# Tuning a nanobody against an actinomycete VOC family protein

The starting nanobody sat across strands of its target, a VOC family protein from Actinomycetes, gripping mainly with CDR2 and CDR3. All structures and changes in binding described here were predictions, not measurements.

Target sequence: MTNEFTLRGVMLPVEDLDTALHFYSDTLGWTLRFRDGDRYASLDAGVTTIALAAPVEQPVEGRPALPVKVRDVARAVAALSDAGVDILLAPVNGPDEVRAAVRDTAGNIISLYAPLEAAAVSGGLDV

Starting nanobody: QVQLQESGGGLVQPGGSLRLSCAASGSTSRIYAMGWYRQVPGKERELVATITSNGGTSFADSARGRFTISRGNAKNTVYLQMNNLKPEDTAVYYCWSETDPFSGSETWGQGTQVTVSS

Numbering runs sequentially along each chain, without an antibody scheme. Mutated residues are always the nanobody's, and their contact partners are the target's.

The nanobody's Tyr32 and Trp96 rested on target Phe34, its Glu98 and Glu106 paired with Arg33, and its Phe102 lay among Met11, Tyr40, Pro67 and Tyr113.

## CDR2 and the acidic patches

The first step changed serine 53 to arginine and proline 101 to lysine. Ser53 had hydrogen-bonded to target Asp96, while Pro101 touched Tyr40 and Tyr113. The pair scored above the start and became the working design. In a shifted pose, Arg53 reached the Leu116 backbone and Ala118, Lys101 formed salt bridges with Glu57 and Glu97, and CDR1 gained a hold on Glu117. Either long, positive side chain may have helped.

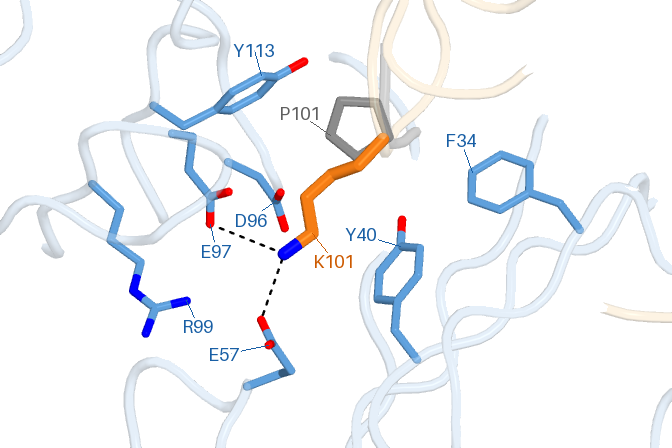
Proline 101 to lysine near target Tyr40, Glu57 and Glu97, with the old side chain gray, the new one orange and target residues blue. Throughout, dashed lines are the polar contacts of just the one model drawn; the discussion ignores those that don't recur across predictions.

Next came arginine 53 to lysine, at the Leu116 and Ala118 contact, and serine 58 to lysine, against target Arg35. This scored far below the working design. Lys53 paired with Asp96 instead, and Lys58 put a positive charge beside Arg35, so lost anchoring and repulsion were both plausible causes.

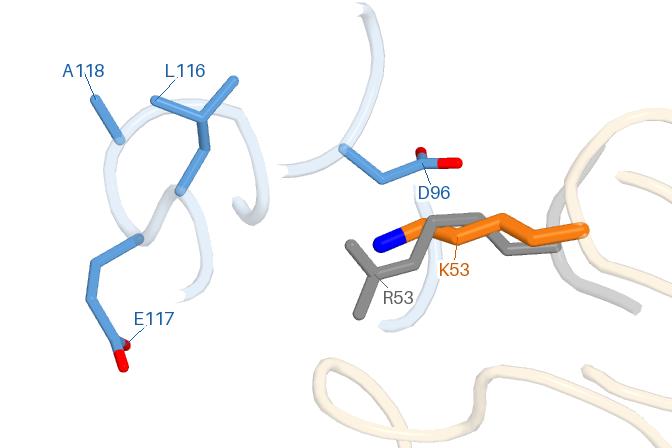
Arginine 53 to lysine, with target Asp96, Leu116 and Ala118.

Step three combined tyrosine 32 to arginine, arginine 53 to threonine, glycine 55 to glutamine and tryptophan 96 to asparagine. Both aromatics had packed on target Phe34, Arg53 held Leu116 and Ala118, and Gly55 had no stable partner. The result scored far below the working design. Arg32 bridged Asp36 and Asp96, and Thr53 bonded to Asp96, but these apparently could not replace the aromatic packing and arginine's reach.

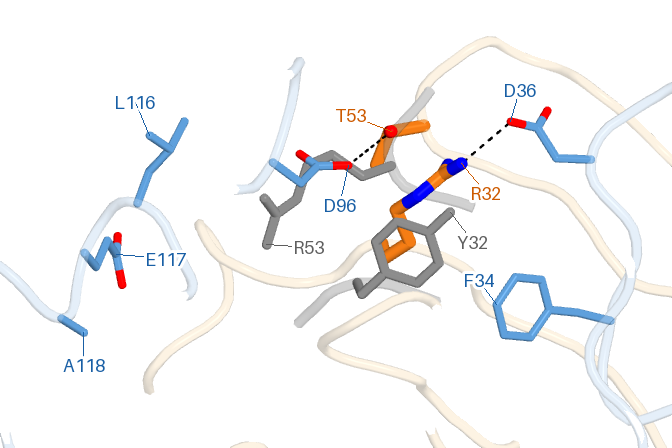
Tyrosine 32 to arginine and arginine 53 to threonine, with target Phe34, Asp36 and Asp96.

Glycine 56 to aspartate came with aspartate 100 to leucine. Gly56 had grazed target residues 35 to 37, and Asp100 bonded to Lys69 and Tyr113. The score fell below the working design's. The pose moved, Asp56 sat near the like-charged Asp36, and Leu100 packed on Tyr113 and Pro115 without a salt bridge. Both mutations probably worsened the charge match.

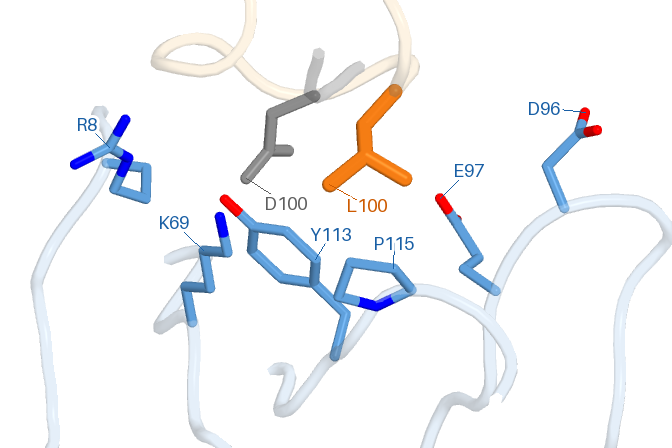
Aspartate 100 to leucine, with target Lys69, Tyr113 and Pro115.

Step five made isoleucine 51 to proline, at a position without lasting contacts, and serine 58 to arginine, beside target Arg35. It scored far below the working design. Neither new residue found a steady partner, and CDR1 released Glu117 as the pose changed. Proline may have distorted the strand leading into CDR2.

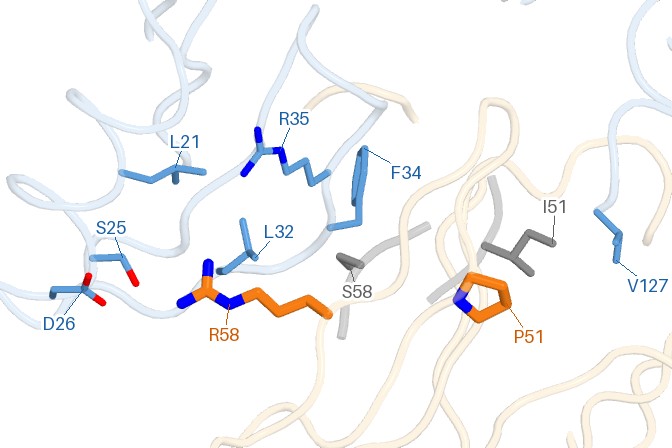
Serine 58 to arginine and isoleucine 51 to proline, with target Leu32, Phe34 and Arg35.

## The CDR3 pocket and its surroundings

Asparagine 54 to arginine replaced a hydrogen bond to target Asp96, and phenylalanine 102 to tyrosine altered the ring among Met11, Tyr40, Ala51, Pro67 and Tyr113. This variant scored about level with the working design and was not kept. Arg54 bridged Asp36 and Asp96 but approached Arg39, while Tyr102 retained most packing except on Met11. Gains and losses may have cancelled.

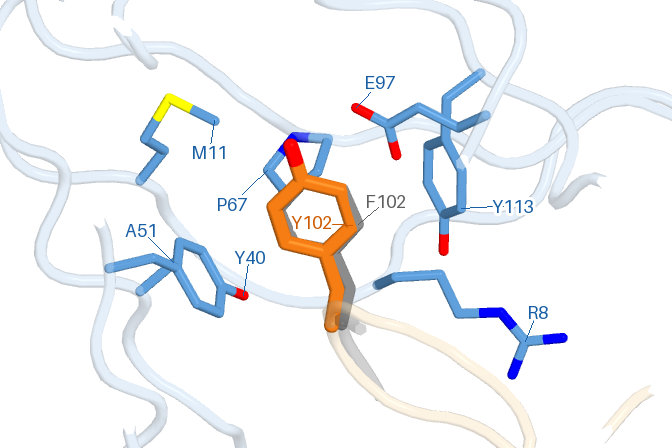
Phenylalanine 102 to tyrosine, with target Met11, Tyr40 and Tyr113.

Step seven brought arginine 30 to asparagine, arginine 53 to isoleucine, tryptophan 96 to valine and glutamate 106 to glutamine. The originals had touched target Glu117, Leu116 and Ala118, Phe34, and Arg33, respectively. Together the mutations scored below the working design. Only Ile53 held a contact, on Asp96, so the cost may have been spread across several sites.

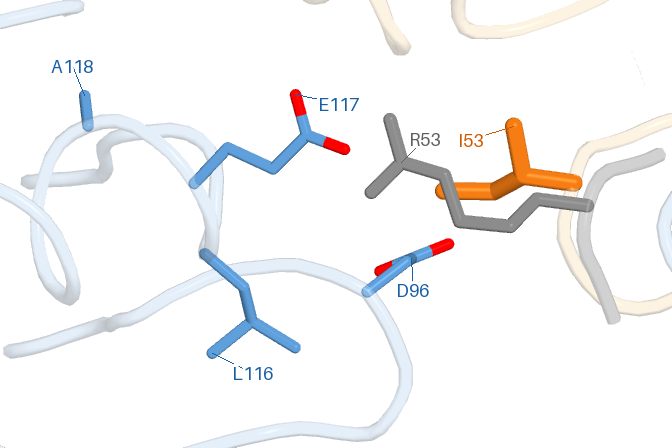
Arginine 53 to isoleucine, with target Asp96, Leu116 and Ala118.

Then came glycine 56 to valine, where contact had been faint, and serine 103 to phenylalanine, which had touched target Arg8 and Thr49. This too scored below the working design. Val56 packed on Asp36 and Phe103 on Arg8, but hydrogen bonds to both disappeared, suggesting a poor trade of polar contacts for greasy ones.

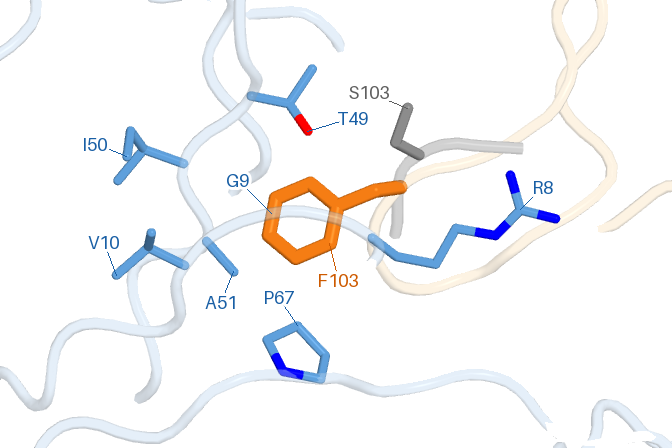
Serine 103 to phenylalanine, with target Arg8 and Thr49.

Step nine paired threonine 52 to isoleucine with phenylalanine 102 to histidine. Thr52 had bonded to target Asp36, and Phe102 filled its pocket through packing. The combination scored far above the working design and replaced it. Ile52 packed on Phe34 and Asp36. His102 still touched Met11, Pro67 and Tyr113 while adding hydrogen bonds to Tyr40 and Glu97. A small polar ring likely suited this partly polar pocket, though Ile52's share could not be separated.

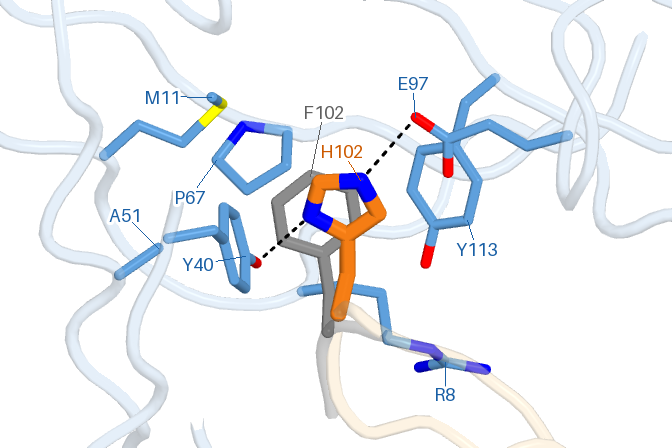
Phenylalanine 102 to histidine, with target Met11, Tyr40, Glu97 and Tyr113.

## CDR3's charged contacts

Threonine 99 to leucine accompanied lysine 101 to tyrosine. Thr99 had only brushed target Pro115, whereas Lys101 lay along Phe34, Tyr40 and Glu97 and paired with Glu57. The variant scored far below the working design. Leu99 added nothing evident and Tyr101 touched only Tyr40, pointing toward the lost lysine contacts.

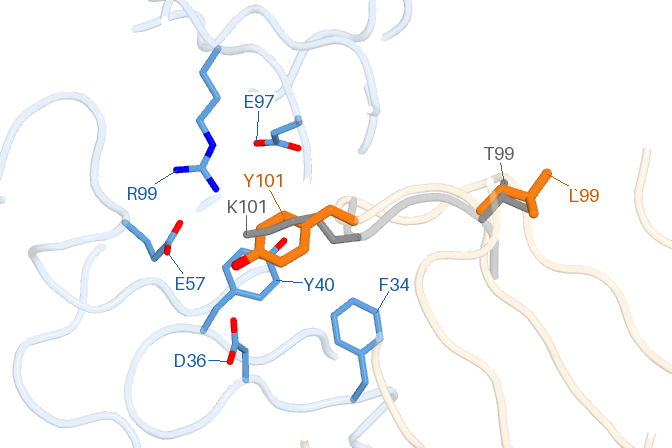
Lysine 101 to tyrosine and threonine 99 to leucine, with target Tyr40, Glu57 and Glu97.

Step eleven tried lysine 101 to phenylalanine at the same site, plus tyrosine 32 to methionine, against target Phe34 and Asp96. Again the score landed far below the working design's. Phe101 packed on Phe34 and Asp96, and Met32 on Asp96 and Pro115. Both aromatic replacements at 101 had sacrificed the Glu57 salt bridge and His102's packing on Met11, a plausible shared cause.

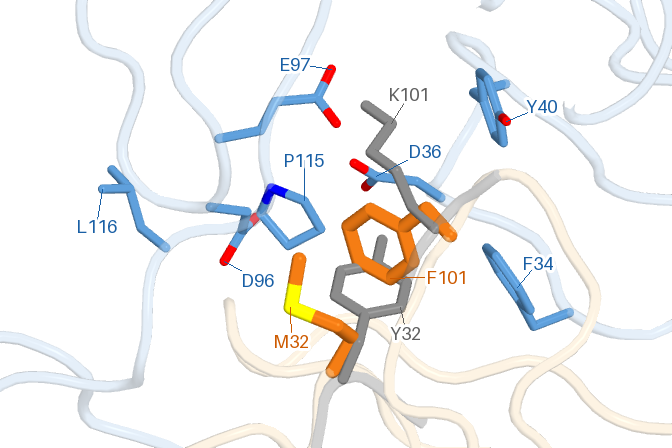
Lysine 101 to phenylalanine and tyrosine 32 to methionine, with target Phe34, Tyr40 and Asp96.

Asparagine 54 to leucine, serine 58 to proline, aspartate 100 to alanine and serine 103 to arginine followed. The old residues had engaged target Asp36, the Arg35 backbone, Lys69 and Tyr113, and Thr49, respectively. This set scored far below the working design. In an altered pose, Leu54 met Asp96 and Arg103 bonded to the Val47 backbone, but Pro58 and Ala100 made almost no contact. Losing several polar anchors probably hurt.

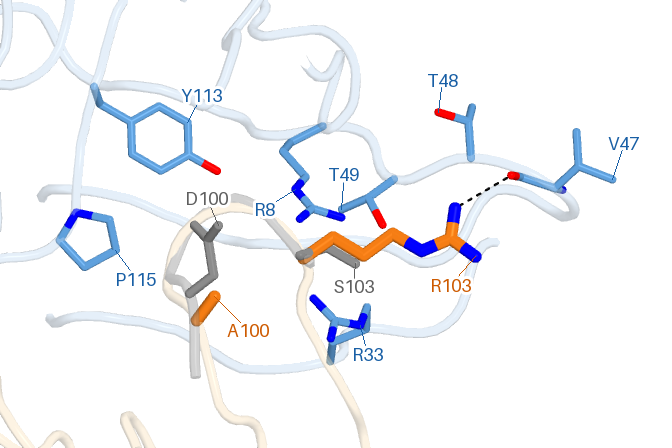
Serine 103 to arginine and aspartate 100 to alanine, with target Val47, Thr49 and Tyr113.

Step thirteen made tyrosine 32 to arginine, aspartate 100 to arginine, serine 103 to proline and glutamate 106 to glutamine. The originals' main partners were target Phe34, Lys69, Thr49 and Arg33, in that order. It scored far below the working design. The nanobody repositioned, with Arg32 pairing with Asp96, Arg100 with Glu97, and Pro103 packing around Met11. These gains apparently did not repay the lost salt bridges to Lys69 and Arg33 or CDR1's lost grip.

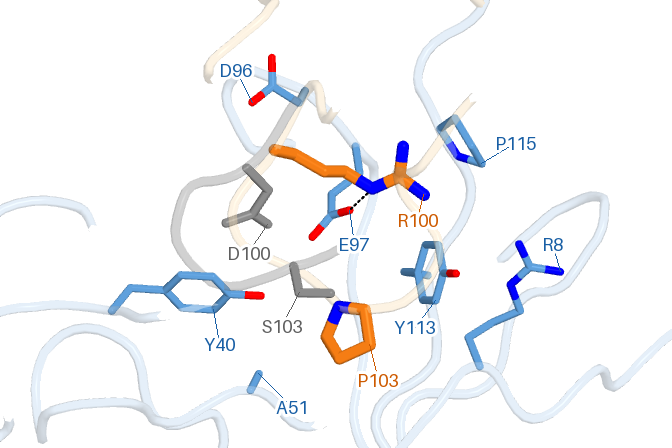
Serine 103 to proline and aspartate 100 to arginine, with the old binder overlaid on the new pose near target Glu97 and Tyr113.

## The rim around target Asp36 and Lys69

The next step combined asparagine 54 to arginine, glycine 56 to tyrosine, serine 58 to threonine and serine 105 to aspartate. Asn54 had bonded to target Asp36 and Ser58 to the Arg35 backbone; the others had no steady partners. This scored above the working design and was carried forward. Arg54 paired with Asp36, Tyr56 covered Asp36 and Gly37, Thr58 packed on Leu32, and Asp105 paired with Lys69. Extending the interface with matched charges probably helped, though no mutation was isolated.

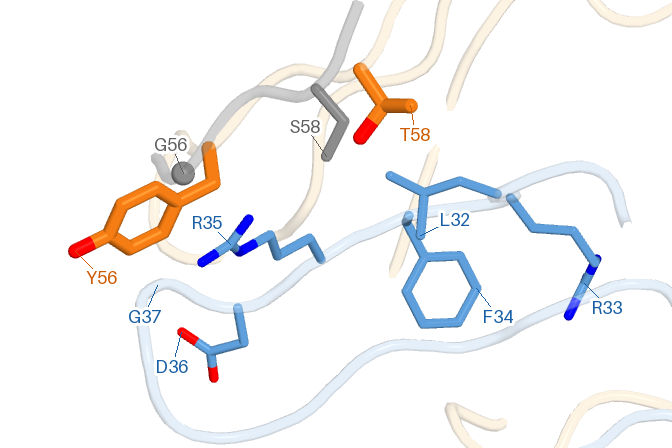
Serine 58 to threonine and glycine 56 to tyrosine, with target Leu32, Asp36 and Gly37.

Arginine 53 to lysine returned alongside tyrosine 56 to proline, threonine 99 to valine and serine 103 to threonine. Arg53 had held target Asp96, Leu116 and Ala118, Tyr56 covered Asp36, Thr99 skimmed Pro115, and Ser103 bonded to Arg8 and Arg33. The score dropped far below the working design's. Lys53 and Val99 had no stable contacts, Pro56 hardly any, and Thr103 merely packed on Arg8. Even conservative swaps seemed unable to preserve the hydrogen bonds.

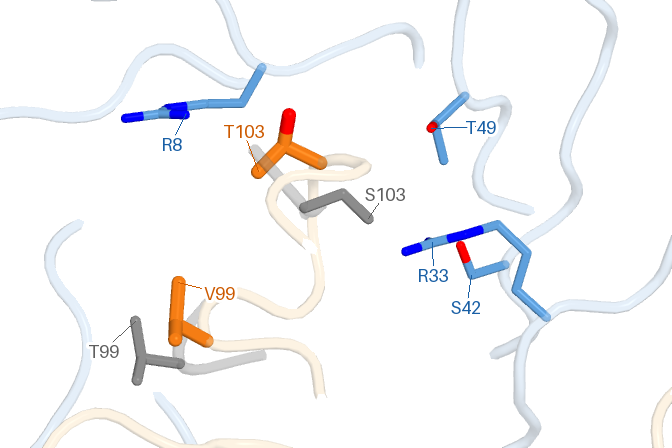
Serine 103 to threonine and threonine 99 to valine, with target Arg8 and Arg33.

Step sixteen made threonine 50 to phenylalanine, threonine 58 to serine, glutamate 98 to aspartate and histidine 102 to tyrosine. Thr50 and Glu98 had bonded to target Arg33, Thr58 touched Leu32, and His102 bonded to Tyr40 and Glu97. This scored far below the working design. Phe50 packed on Phe34 and Arg35, Asp98 kept the salt bridge, and Ser58 lost contact. Tyr102 occupied the pocket without histidine's hydrogen bonds, one possible cause among several.

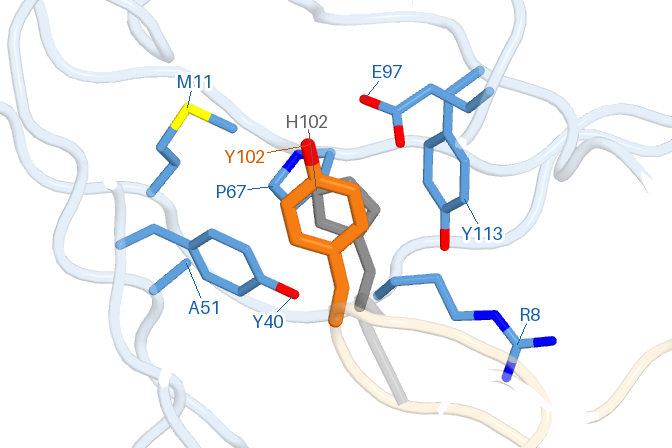
Histidine 102 to tyrosine, with target Met11, Tyr40 and Glu97.

## The whole interface

The best design came from step fourteen and scored far above the start, with a confidently predicted interface. It carried Ile52, Arg53, Arg54, Tyr56, Thr58, Lys101, His102 and Asp105.

Final nanobody: QVQLQESGGGLVQPGGSLRLSCAASGSTSRIYAMGWYRQVPGKERELVATIIRRGYTTFADSARGRFTISRGNAKNTVYLQMNNLKPEDTAVYYCWSETDKHSGDETWGQGTQVTVSS

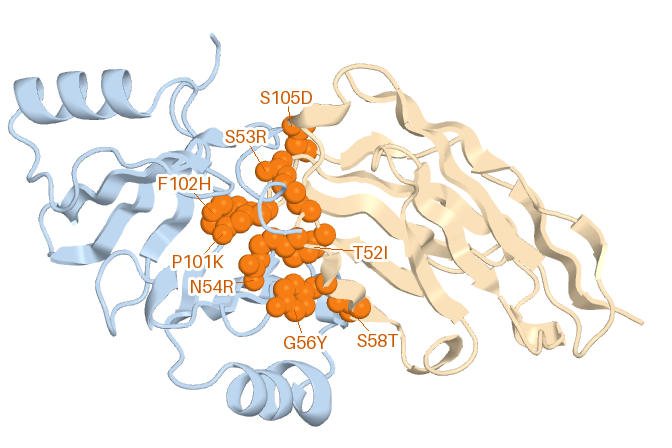
The final complex, with the target pale blue, the nanobody pale orange and changed side chains as orange spheres.

Mutations always came in groups, so single-position preferences remained inferences. In CDR3, the predictions favored lysine at 101 toward target Glu57 and histidine at 102 between Tyr40 and Glu97. They also favored acids at 100 and 105 facing Lys69, acids at 98 and 106 facing Arg33, and a small serine at 103.

Around target Phe34, they favored aromatics at nanobody positions 32 and 96 and isoleucine at 52. Arginine at 53 suited Asp96 and the Leu116 backbone, while Arg54, Tyr56 and Thr58 fitted the edge from Leu32 to Gly37.

The predictions disfavored designs with positive charge at 58 near target Arg35, negative charge at 56 near Asp36, prolines in or beside CDR2, or aromatics at 101. New salt bridges generally did not rescue designs that gave up established anchors.